# Editing a minibinder against 2-C-methyl-D-erythritol 2,4-cyclodiphosphate synthase

The starting design was a 69-residue minibinder, two helices joined by a short loop, lying across the strands of 2-C-methyl-D-erythritol 2,4-cyclodiphosphate synthase from the Terrabacteria group. All structures here were computed, and each effect on binding is a judgment drawn from a predicted interface, not a measurement.

Target sequence: MLRVGSGLDVHAFALDVPLWLGGILIPHSHGLAGHSDGDVAVHALIDALLGAAGRGDIGEWFPSTDERWRRTRSTEMLRHVWSALKDDDWRLENVDLTIVAAEPRLAGYRQPMRLAIADALTCEIGQVSLKATTTDGMGAIGRAEGILAMATALLWRDDDQ

Starting binder: RRSRRRSSSSSDEREREILKIILFALMQKFAFDFIITFVASNDGDAEELQEIVKVFKAIQKKLNEVINS

In silico complex, binder last:
């Protein structure tokens, strides 16, 4: 059976935190606020995978009793989710991510992001598409007040006989 | 095996599943394009954007539940 899911997330920039985005550390003057490392792209991807599998959302999986997850990188959360979905016989067809940001410039980081995500999903890099775009300077994202990410995931599972 | 039997052709059922996935993918593409356009045209700050995104996330969660039911 084929299943599709989608994810959407936004995080505001914050001073004095590192920028984790797409599973990598990017040199920048500030990073994204959040409970974990603030990796908005990985968070959107987690929601896409959970949506495709009908397994809730990121907030249900990583709740406030979550001292373990407060200091965990988002790619470890992604590995945890994906391991559970694989145990339920889900297979990955592909993922497609879009990052909407005014800064920093992301062109040089797209391939490393695809590699980090593919490693966490234990899949081929060709199964991970990642795009970066802007709002042409418009709105909160265009003023560099935060980063928005969207993801789509296509999963499949064999018929249960 | 415990699933309810449907009409006489499993090929027709598979075709309907594929059409549902295609329709959902098209709707998600339009929704994503709308979200980018909305974000670009909205003069609100990041806090206002976060509240709007909460609404879109709730809608997205409902759509995921419907298509995968």
């Amino acid at each position: 059976m084929l299943r599709v899911g989608s994810g959407l997330d936004v995080h505001a920039f914050a001073l004095d935190v590192p920028l984790w985005l797409g599973g990598i550390l990017i040199p920048h003057s500030h990073g994204l606020a959040g409970h974990s490392d603030g990796d908005v792209a990985v968070h959107a991807l987690i929601d896409a995978l959970l949506g495709a599998a009908g397994r809730g959302d990121i907030g249900e999986w990583f709740p406030s009793t979550d001292e373990r997850w407060r200091r965990t990188r988002s790619t470890e959360m992604l590995r945890h989710v994906w391991s559970a979905l694989k145990d339920d016989d889900w297979r990955l067809e592909n993922v497609d991510l879009t990052i909407v940001a005014a800064e920093p410039r992301l062109a040089g980081y797209r391939q490393p992001m695809r590699l980090a995500i593919a490693d966490a999903l234990t899949c081929e890099i060709g199964q991970v598409s990642l795009k970066a775009t802007t709002t042409d300077g418009m709105g909160a994202i265009g003023r560099a007040e935060g980063i928005l990410a969207m993801a789509t995931a296509l999963l499949w599972r064999d018929d249960d006989q | 095996r415990r699933s309810r039997r449907r009409s006489s052709s499993s090929s027709d059922e598979r075709e309907r599943e594929i059409l549902k996935i295609i329709l959902f993918a098209l709707m998600q593409k339009f929704a994503f394009d709308f979200i980018i356009t909305f974000v670009a045209s909205n003069d609100g700050d990041a806090e206002e954007l976060q509240e709007i995104v909460k609404v879109f996330k709730a809608i997205q969660k409902k759509l995921n539940e419907v298509i995968n039911s």

The binder's first helix laid Ile21 and Phe24 on target Val4, and Phe32 and Ile36 on target Met150. Its loop made backbone hydrogen bonds to target Arg143. The second helix ran back past the target's Val10, Leu8 and Ser6, ending near target Arg3.

1. The first candidate, Asn64→Glu, was expected to be a stronger binder than the start. Late in the second helix, the asparagine had touched target Gly51 and hydrogen-bonded to the backbone of target Ser6. Glutamate kept both contacts and also reached target Gly5. Its extra carbon may have helped it settle against the exposed backbone there, although some contacts elsewhere were lost. The edit was carried forward.

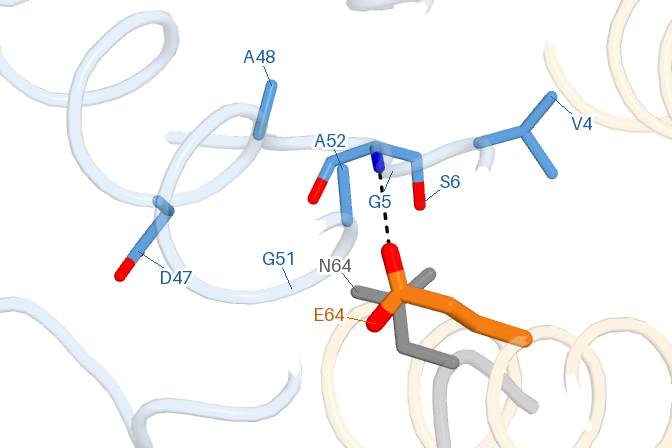
Asn64→Glu near target Gly5, Ser6 and Gly51, with the old side chain gray, the new one orange and target residues blue. In every panel, a dashed line is a polar contact in that particular model; some don't hold up in repeat predictions, and the text doesn't count them.

2. With Glu13→Arg and Ala25→Leu, predicted binding was about the same as for the best design so far. Neither of these first-helix positions had held a steady contact with the target. The arginine still had none, and the leucine only grazed target Val4 and Thr152, probably too lightly to matter. Neither edit was kept.

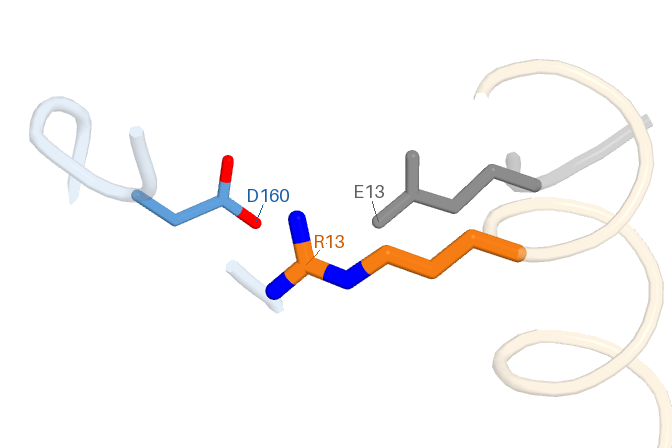
Glu13→Arg, shown with target Asp160.

3. Ala46→Ser, Lys61→Met and Glu64→Asp were together predicted to weaken binding. Serine preserved alanine's contacts with target Glu145. Methionine rested on target Asp57 but could not replace lysine's hydrogen bonds to the backbone of target Ser6 and Asp47, while the shorter aspartate only skimmed glutamate's former partners. Either loss along the second helix could have been responsible, and the set was dropped.

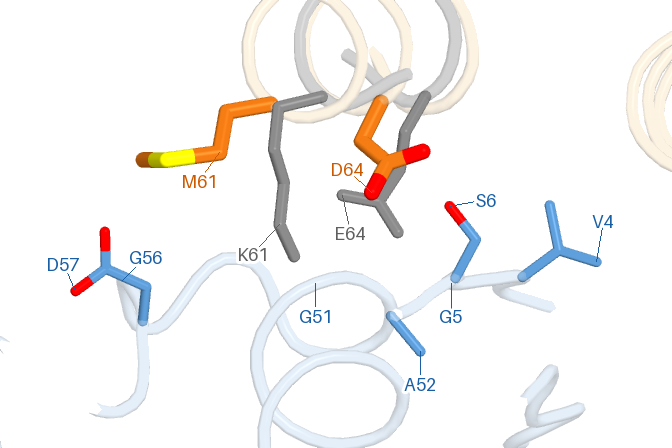
Glu64→Asp and Lys61→Met with target Gly5, Ser6, Gly51 and Asp57.

4. The pairing of Asp43→Gly and Ala46→Asp was computed to be highly unfavorable. The original residues, in and just after the loop, had made backbone hydrogen bonds to target Arg143 and Glu145. The edited binder could not be placed reliably and was discarded. Glycine may have loosened the turn, or aspartate may have been repelled by target Glu145.

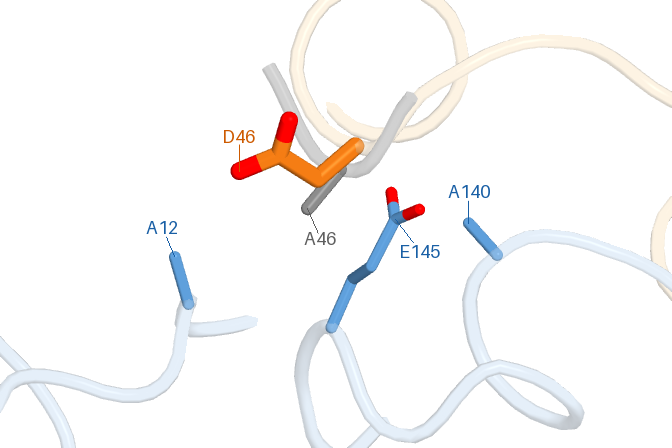
Ala46→Asp with target Ala12, Ala140 and Glu145.

5. Leu49→His with Asn68→Pro made predicted binding much weaker. Leucine had sat against target Val10 and Ile141, and asparagine, near the binder's end, had hydrogen-bonded to target Arg3 and Val4. No dependable pose emerged, and the pair was dropped. On chemistry alone, a polar ring on a greasy patch and a proline in a helix were both suspects.

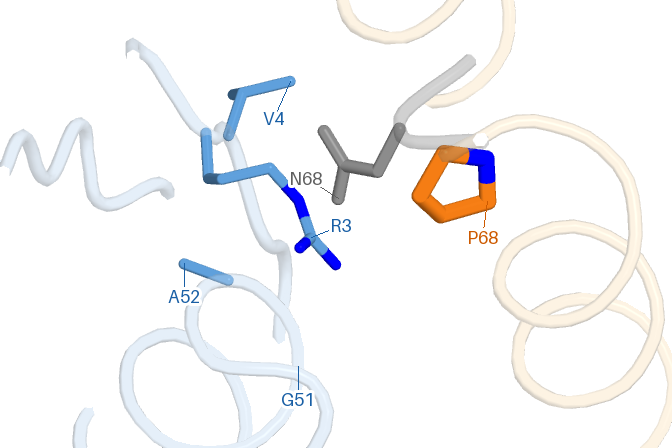
Asn68→Pro with target Arg3, Val4, Gly51 and Ala52.

6. On its own, Ala46→Pro was predicted to weaken binding. At the start of the second helix, proline touched target Ala12 as well as Glu145, but alanine's backbone hydrogen bond to that glutamate disappeared. Proline has no amide hydrogen to donate, and the added contact apparently did not compensate. Alanine stayed.

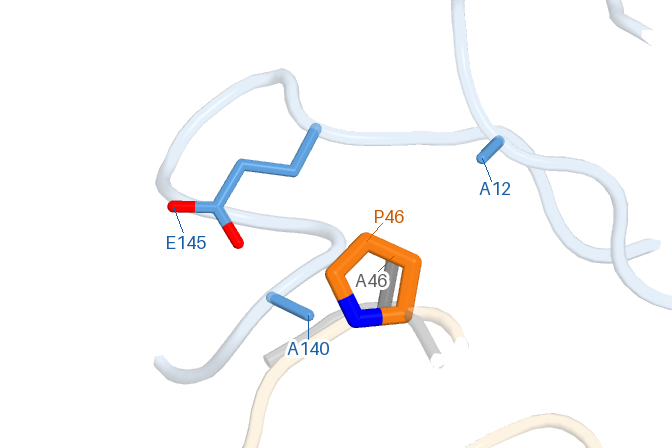
Ala46→Pro beside target Ala12, Ala140 and Glu145.

7. Lys57→Ala left predicted binding essentially unchanged. Midway along the second helix, lysine had leaned on target Leu8 and formed a salt bridge with target Asp47, whereas alanine just brushed that leucine. The salt bridge therefore seemed to contribute little, as is common when water competes for the charges. The edit was not adopted.

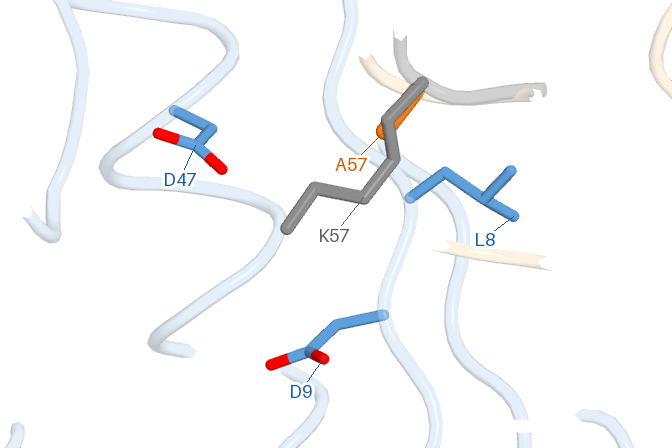
Lys57→Ala with target Leu8, Asp9 and Asp47.

8. The candidate carrying Leu49→Tyr and Asn68→Tyr was expected to be a far weaker binder. Its placement was too uncertain to show what replaced leucine's contacts with target Val10 and Ile141, or asparagine's with target Arg3 and Val4. A bulky ring may not have fitted at one or both ends of the second helix. Both edits were discarded.

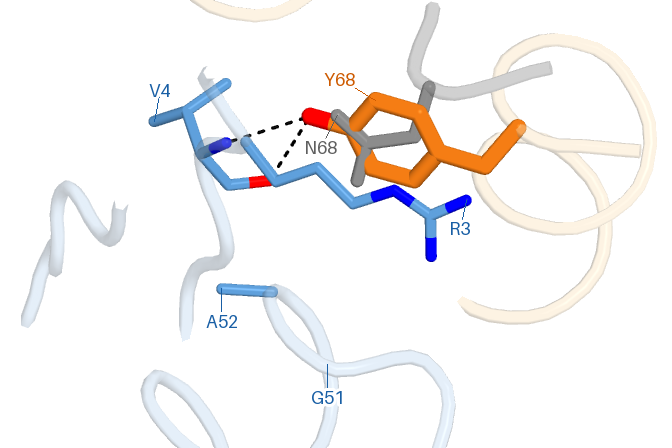
Asn68→Tyr with target Arg3, Val4, Gly51 and Ala52.

9. Phe56→Ile was computed to be roughly neutral. Both side chains reached from the second helix to target Leu8, suggesting that this hydrophobic contact did not require an aromatic ring. The best design so far kept its phenylalanine.

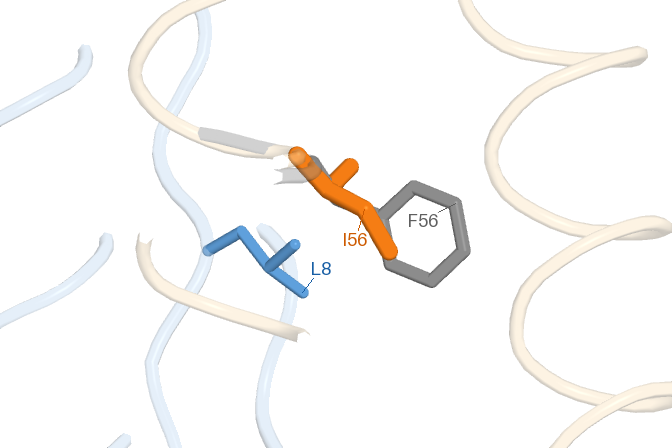
Phe56→Ile next to target Leu8.

10. Ala40→Lys and Ala46→Leu were predicted to strengthen binding greatly. Near the end of the first helix, lysine retained alanine's contacts with target Thr135 and Met138 and added a salt bridge to target Asp136. Across the loop, leucine kept the backbone hydrogen bond to target Glu145 while spreading onto the target's Val10, Ala12, Ala140 and Gly146. It appeared to fill a largely nonpolar hollow that alanine had left open, though this candidate could not separate the two contributions. Both edits were carried forward.

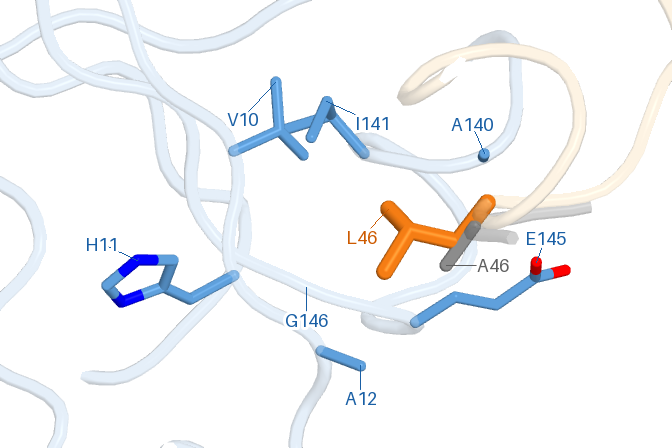
Ala46→Leu among target Val10, Ala12, Ala140, Glu145 and Gly146.

11. After Leu49→Ala and Lys57→Arg, predicted binding was weaker than for the best design so far. Alanine lost leucine's hold on target Val10 and Ile141. Arginine kept lysine's salt bridge to target Asp47 and its contact with target Leu8, though not the hydrogen bond to that residue's backbone. Lost hydrophobic contact was a plausible cause, but the binder's loop also gave up a hydrogen bond to target Arg143. The pair was set aside.

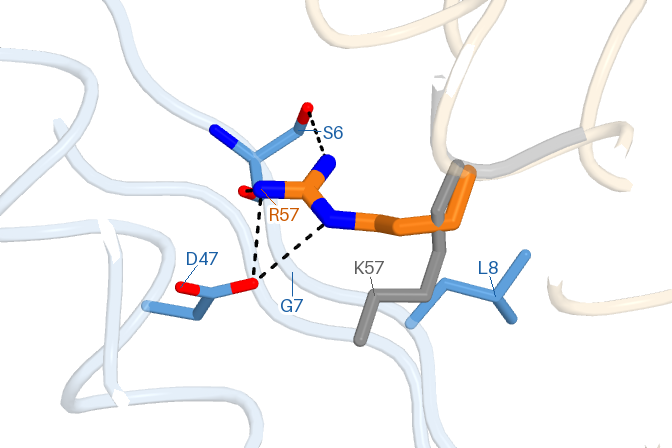
Lys57→Arg with target Ser6, Gly7, Leu8 and Asp47.

12. The combination of Gln28→Glu, Leu49→Ile and Gln60→Leu was computed to be favorable. In the first helix, Gln28 had simply touched target Thr152; glutamate hydrogen-bonded to it and also met target Ser6 and Met150. Ile49 sat more loosely than the leucine before it, only brushing target Val10 and Ala140, and binder position 60 remained in faint contact. A carboxylate is a good acceptor for a threonine hydroxyl, which may have helped, but no edit was tested alone. All three entered the best design so far.

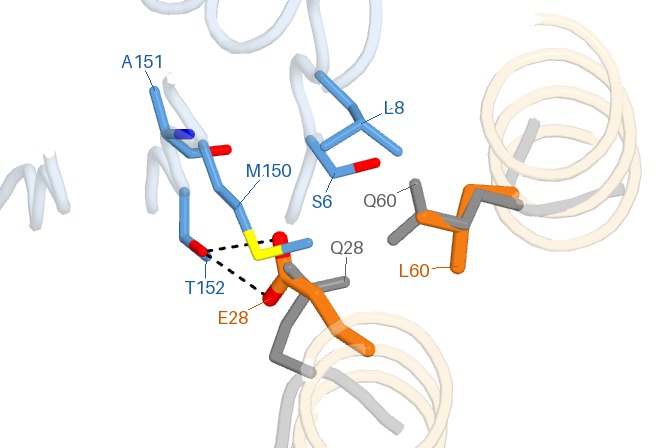
Gln28→Glu and Gln60→Leu with target Ser6, Leu8, Met150 and Thr152.

13. Phe24→Met, Lys40→Ile and Gln50→Asn gave much weaker predicted binding. Phenylalanine had covered target Val4, Gly5 and Ser6, but methionine reached only the valine. Isoleucine gave up the salt bridge to target Asp136, while asparagine maintained glutamine's contact with target Val10. Binder Glu28 also came away from target Thr152, so the damage seemed to lie along the first helix. None of the edits was kept.

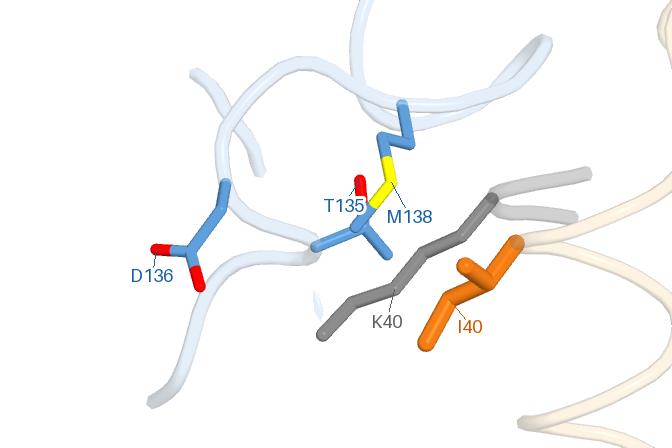
Lys40→Ile with target Thr135, Asp136 and Met138.

14. Ser7→Thr, Ile18→Arg and Glu64→Asp were predicted to weaken binding sharply. The two first-helix positions had no lasting target contact before or after, and aspartate this time held on to target Gly5, Ser6 and Gly51. Elsewhere, binder Ile21 and Phe32 lost some hydrophobic contact as new salt bridges formed. The contacts did not explain so large a drop, and the candidate was discarded.

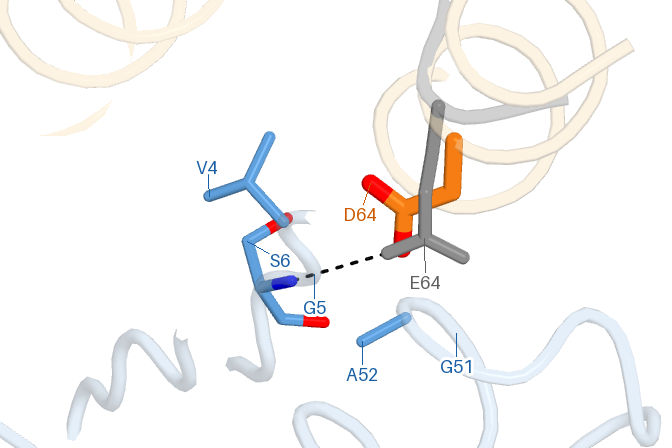
Glu64→Asp near target Gly5, Ser6 and Gly51.

15. With Phe32→Tyr, the design was expected to be a weaker binder. This first-helix phenylalanine had rested on target Thr98, Val100 and Met150. Tyrosine kept only the methionine contact and hydrogen-bonded to the backbone of target Ala151. Accommodating the hydroxyl probably drew the ring off its nonpolar seat, costing more than the new bond returned. Phenylalanine was retained.

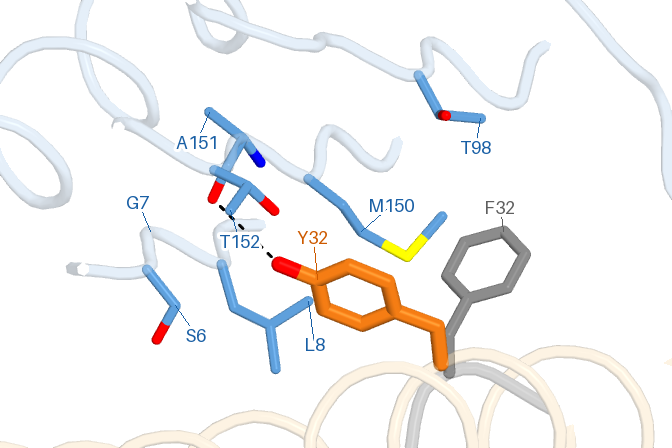
Phe32→Tyr with target Thr98, Met150 and Ala151.

16. Together, Phe32→Leu, Lys40→Asn and Lys57→Phe were computed to be strongly unfavorable. Leucine fell short of target Val100, and asparagine lost the salt bridge to target Asp136. The new phenylalanine lay against target Gly7, Leu8 and Asp47 in place of another salt bridge. Since removing Lys57 had earlier made little difference, the first two losses looked more suspicious, though the added ring could also have hurt. All three were dropped.

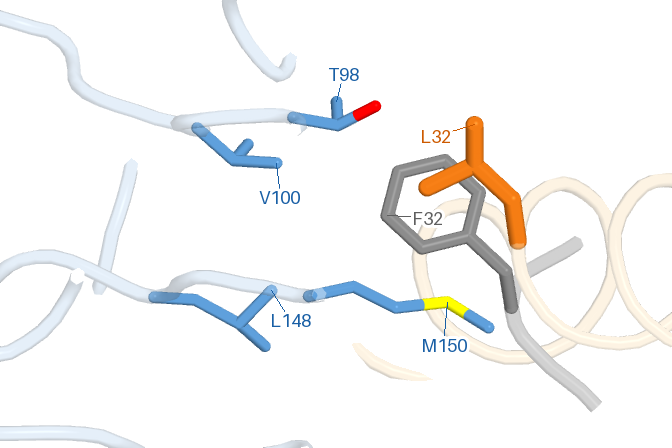
Phe32→Leu with target Thr98, Val100, Leu148 and Met150.

17. For Leu60→His with Asn68→Arg, predicted binding was far weaker. Histidine found a hydrogen bond to target Ser6, which leucine had scarcely reached. Arginine traded asparagine's hydrogen bonds with target Arg3 and Val4 for one to the backbone of target Gly51, and brought its positive charge close to target Arg3. Repulsion may have contributed, along with contacts lost by binder Ile21 and Phe24. Neither edit was carried forward.

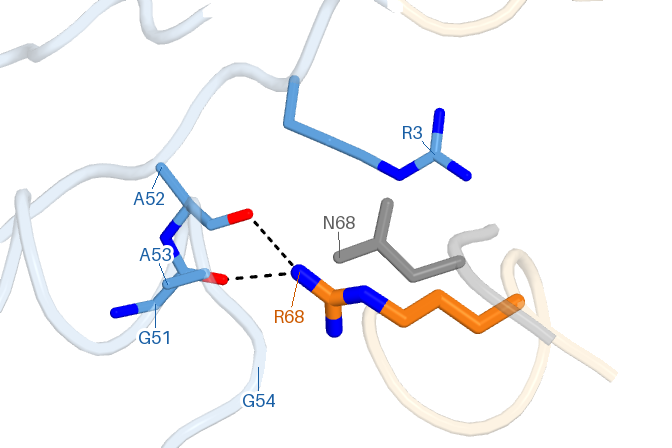
Asn68→Arg near target Arg3 and Gly51, with the old binder laid onto the new pose.

18. Arg4→Asp made no appreciable difference to predicted binding. Neither residue, at the start of the first helix, made steady contact with the target, which probably explains why reversing the charge mattered so little. The best design so far stood.

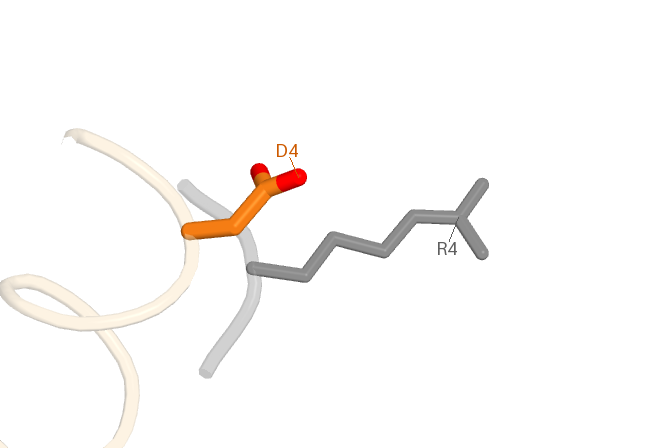
Arg4→Asp, with no target residue close enough to draw.

19. Leu46→Ser was predicted to weaken binding severely. Serine retained the contact and backbone hydrogen bond with target Glu145 but lost the target's Val10, Ala12, Ala140 and Gly146. Binder Phe32 and Ile35 lost contacts too. As a lone edit, this was good evidence that leucine's hydrophobic bulk mattered beyond the backbone bond, and leucine stayed.

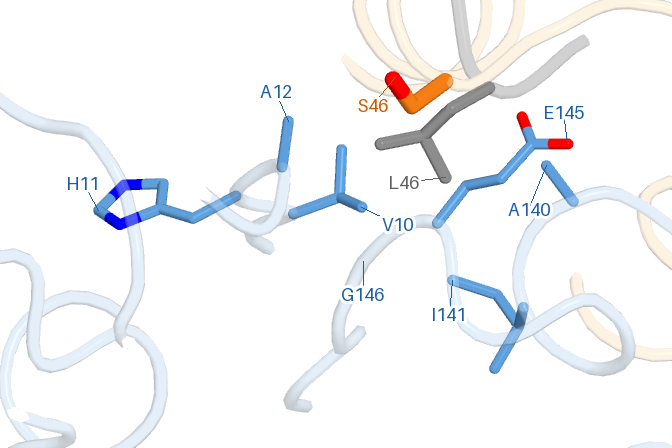
Leu46→Ser among target Val10, Ala12, Ala140, Glu145 and Gly146.

The best design overall was candidate 12, which carried Gln28→Glu, Ala40→Lys, Ala46→Leu, Leu49→Ile, Gln60→Leu and Asn64→Glu. Its interface was predicted with confidence, and it was expected to be a much stronger binder than the start.

Final binder: RRSRRRSSSSSDEREREILKIILFALMEKFAFDFIITFVKSNDGDLEEIQEIVKVFKAILKKLEEVINS

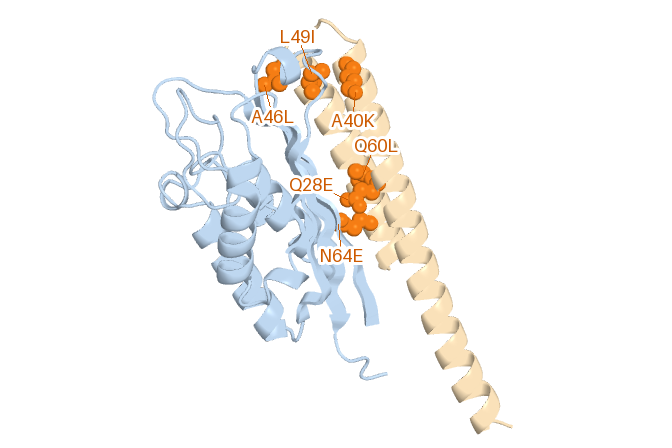
The final complex, with the target pale blue, the binder pale orange and side chains that differ from the start as orange spheres.

Against this target, the predictions favor hydrophobic side chains fitted closely to the strands and the hollow beside them. The clearest cases are leucine at binder position 46, near target Val10 and Ala12 with its backbone hydrogen bond intact, and phenylalanine at 32, on target Val100 and Met150. Binder Ile21 and Phe24 extend that surface over target Val4.

Around this core, they favor polar residues that reach a partner. Glutamate at binder position 64 was computed to help by itself. Support for Lys40 beside target Asp136, Glu28 beside target Thr152, Asn68 beside target Arg3 and a medium aliphatic residue at binder position 49 is less direct, because those positions changed only alongside others.

The predictions argue against serine or proline at binder position 46 and tyrosine at 32, and more tentatively against shortening Glu64 or putting a positive charge next to target Arg3. Binder positions 4, 13, 25, 56 and 57 each tolerated a substitution, so they appear to offer more freedom.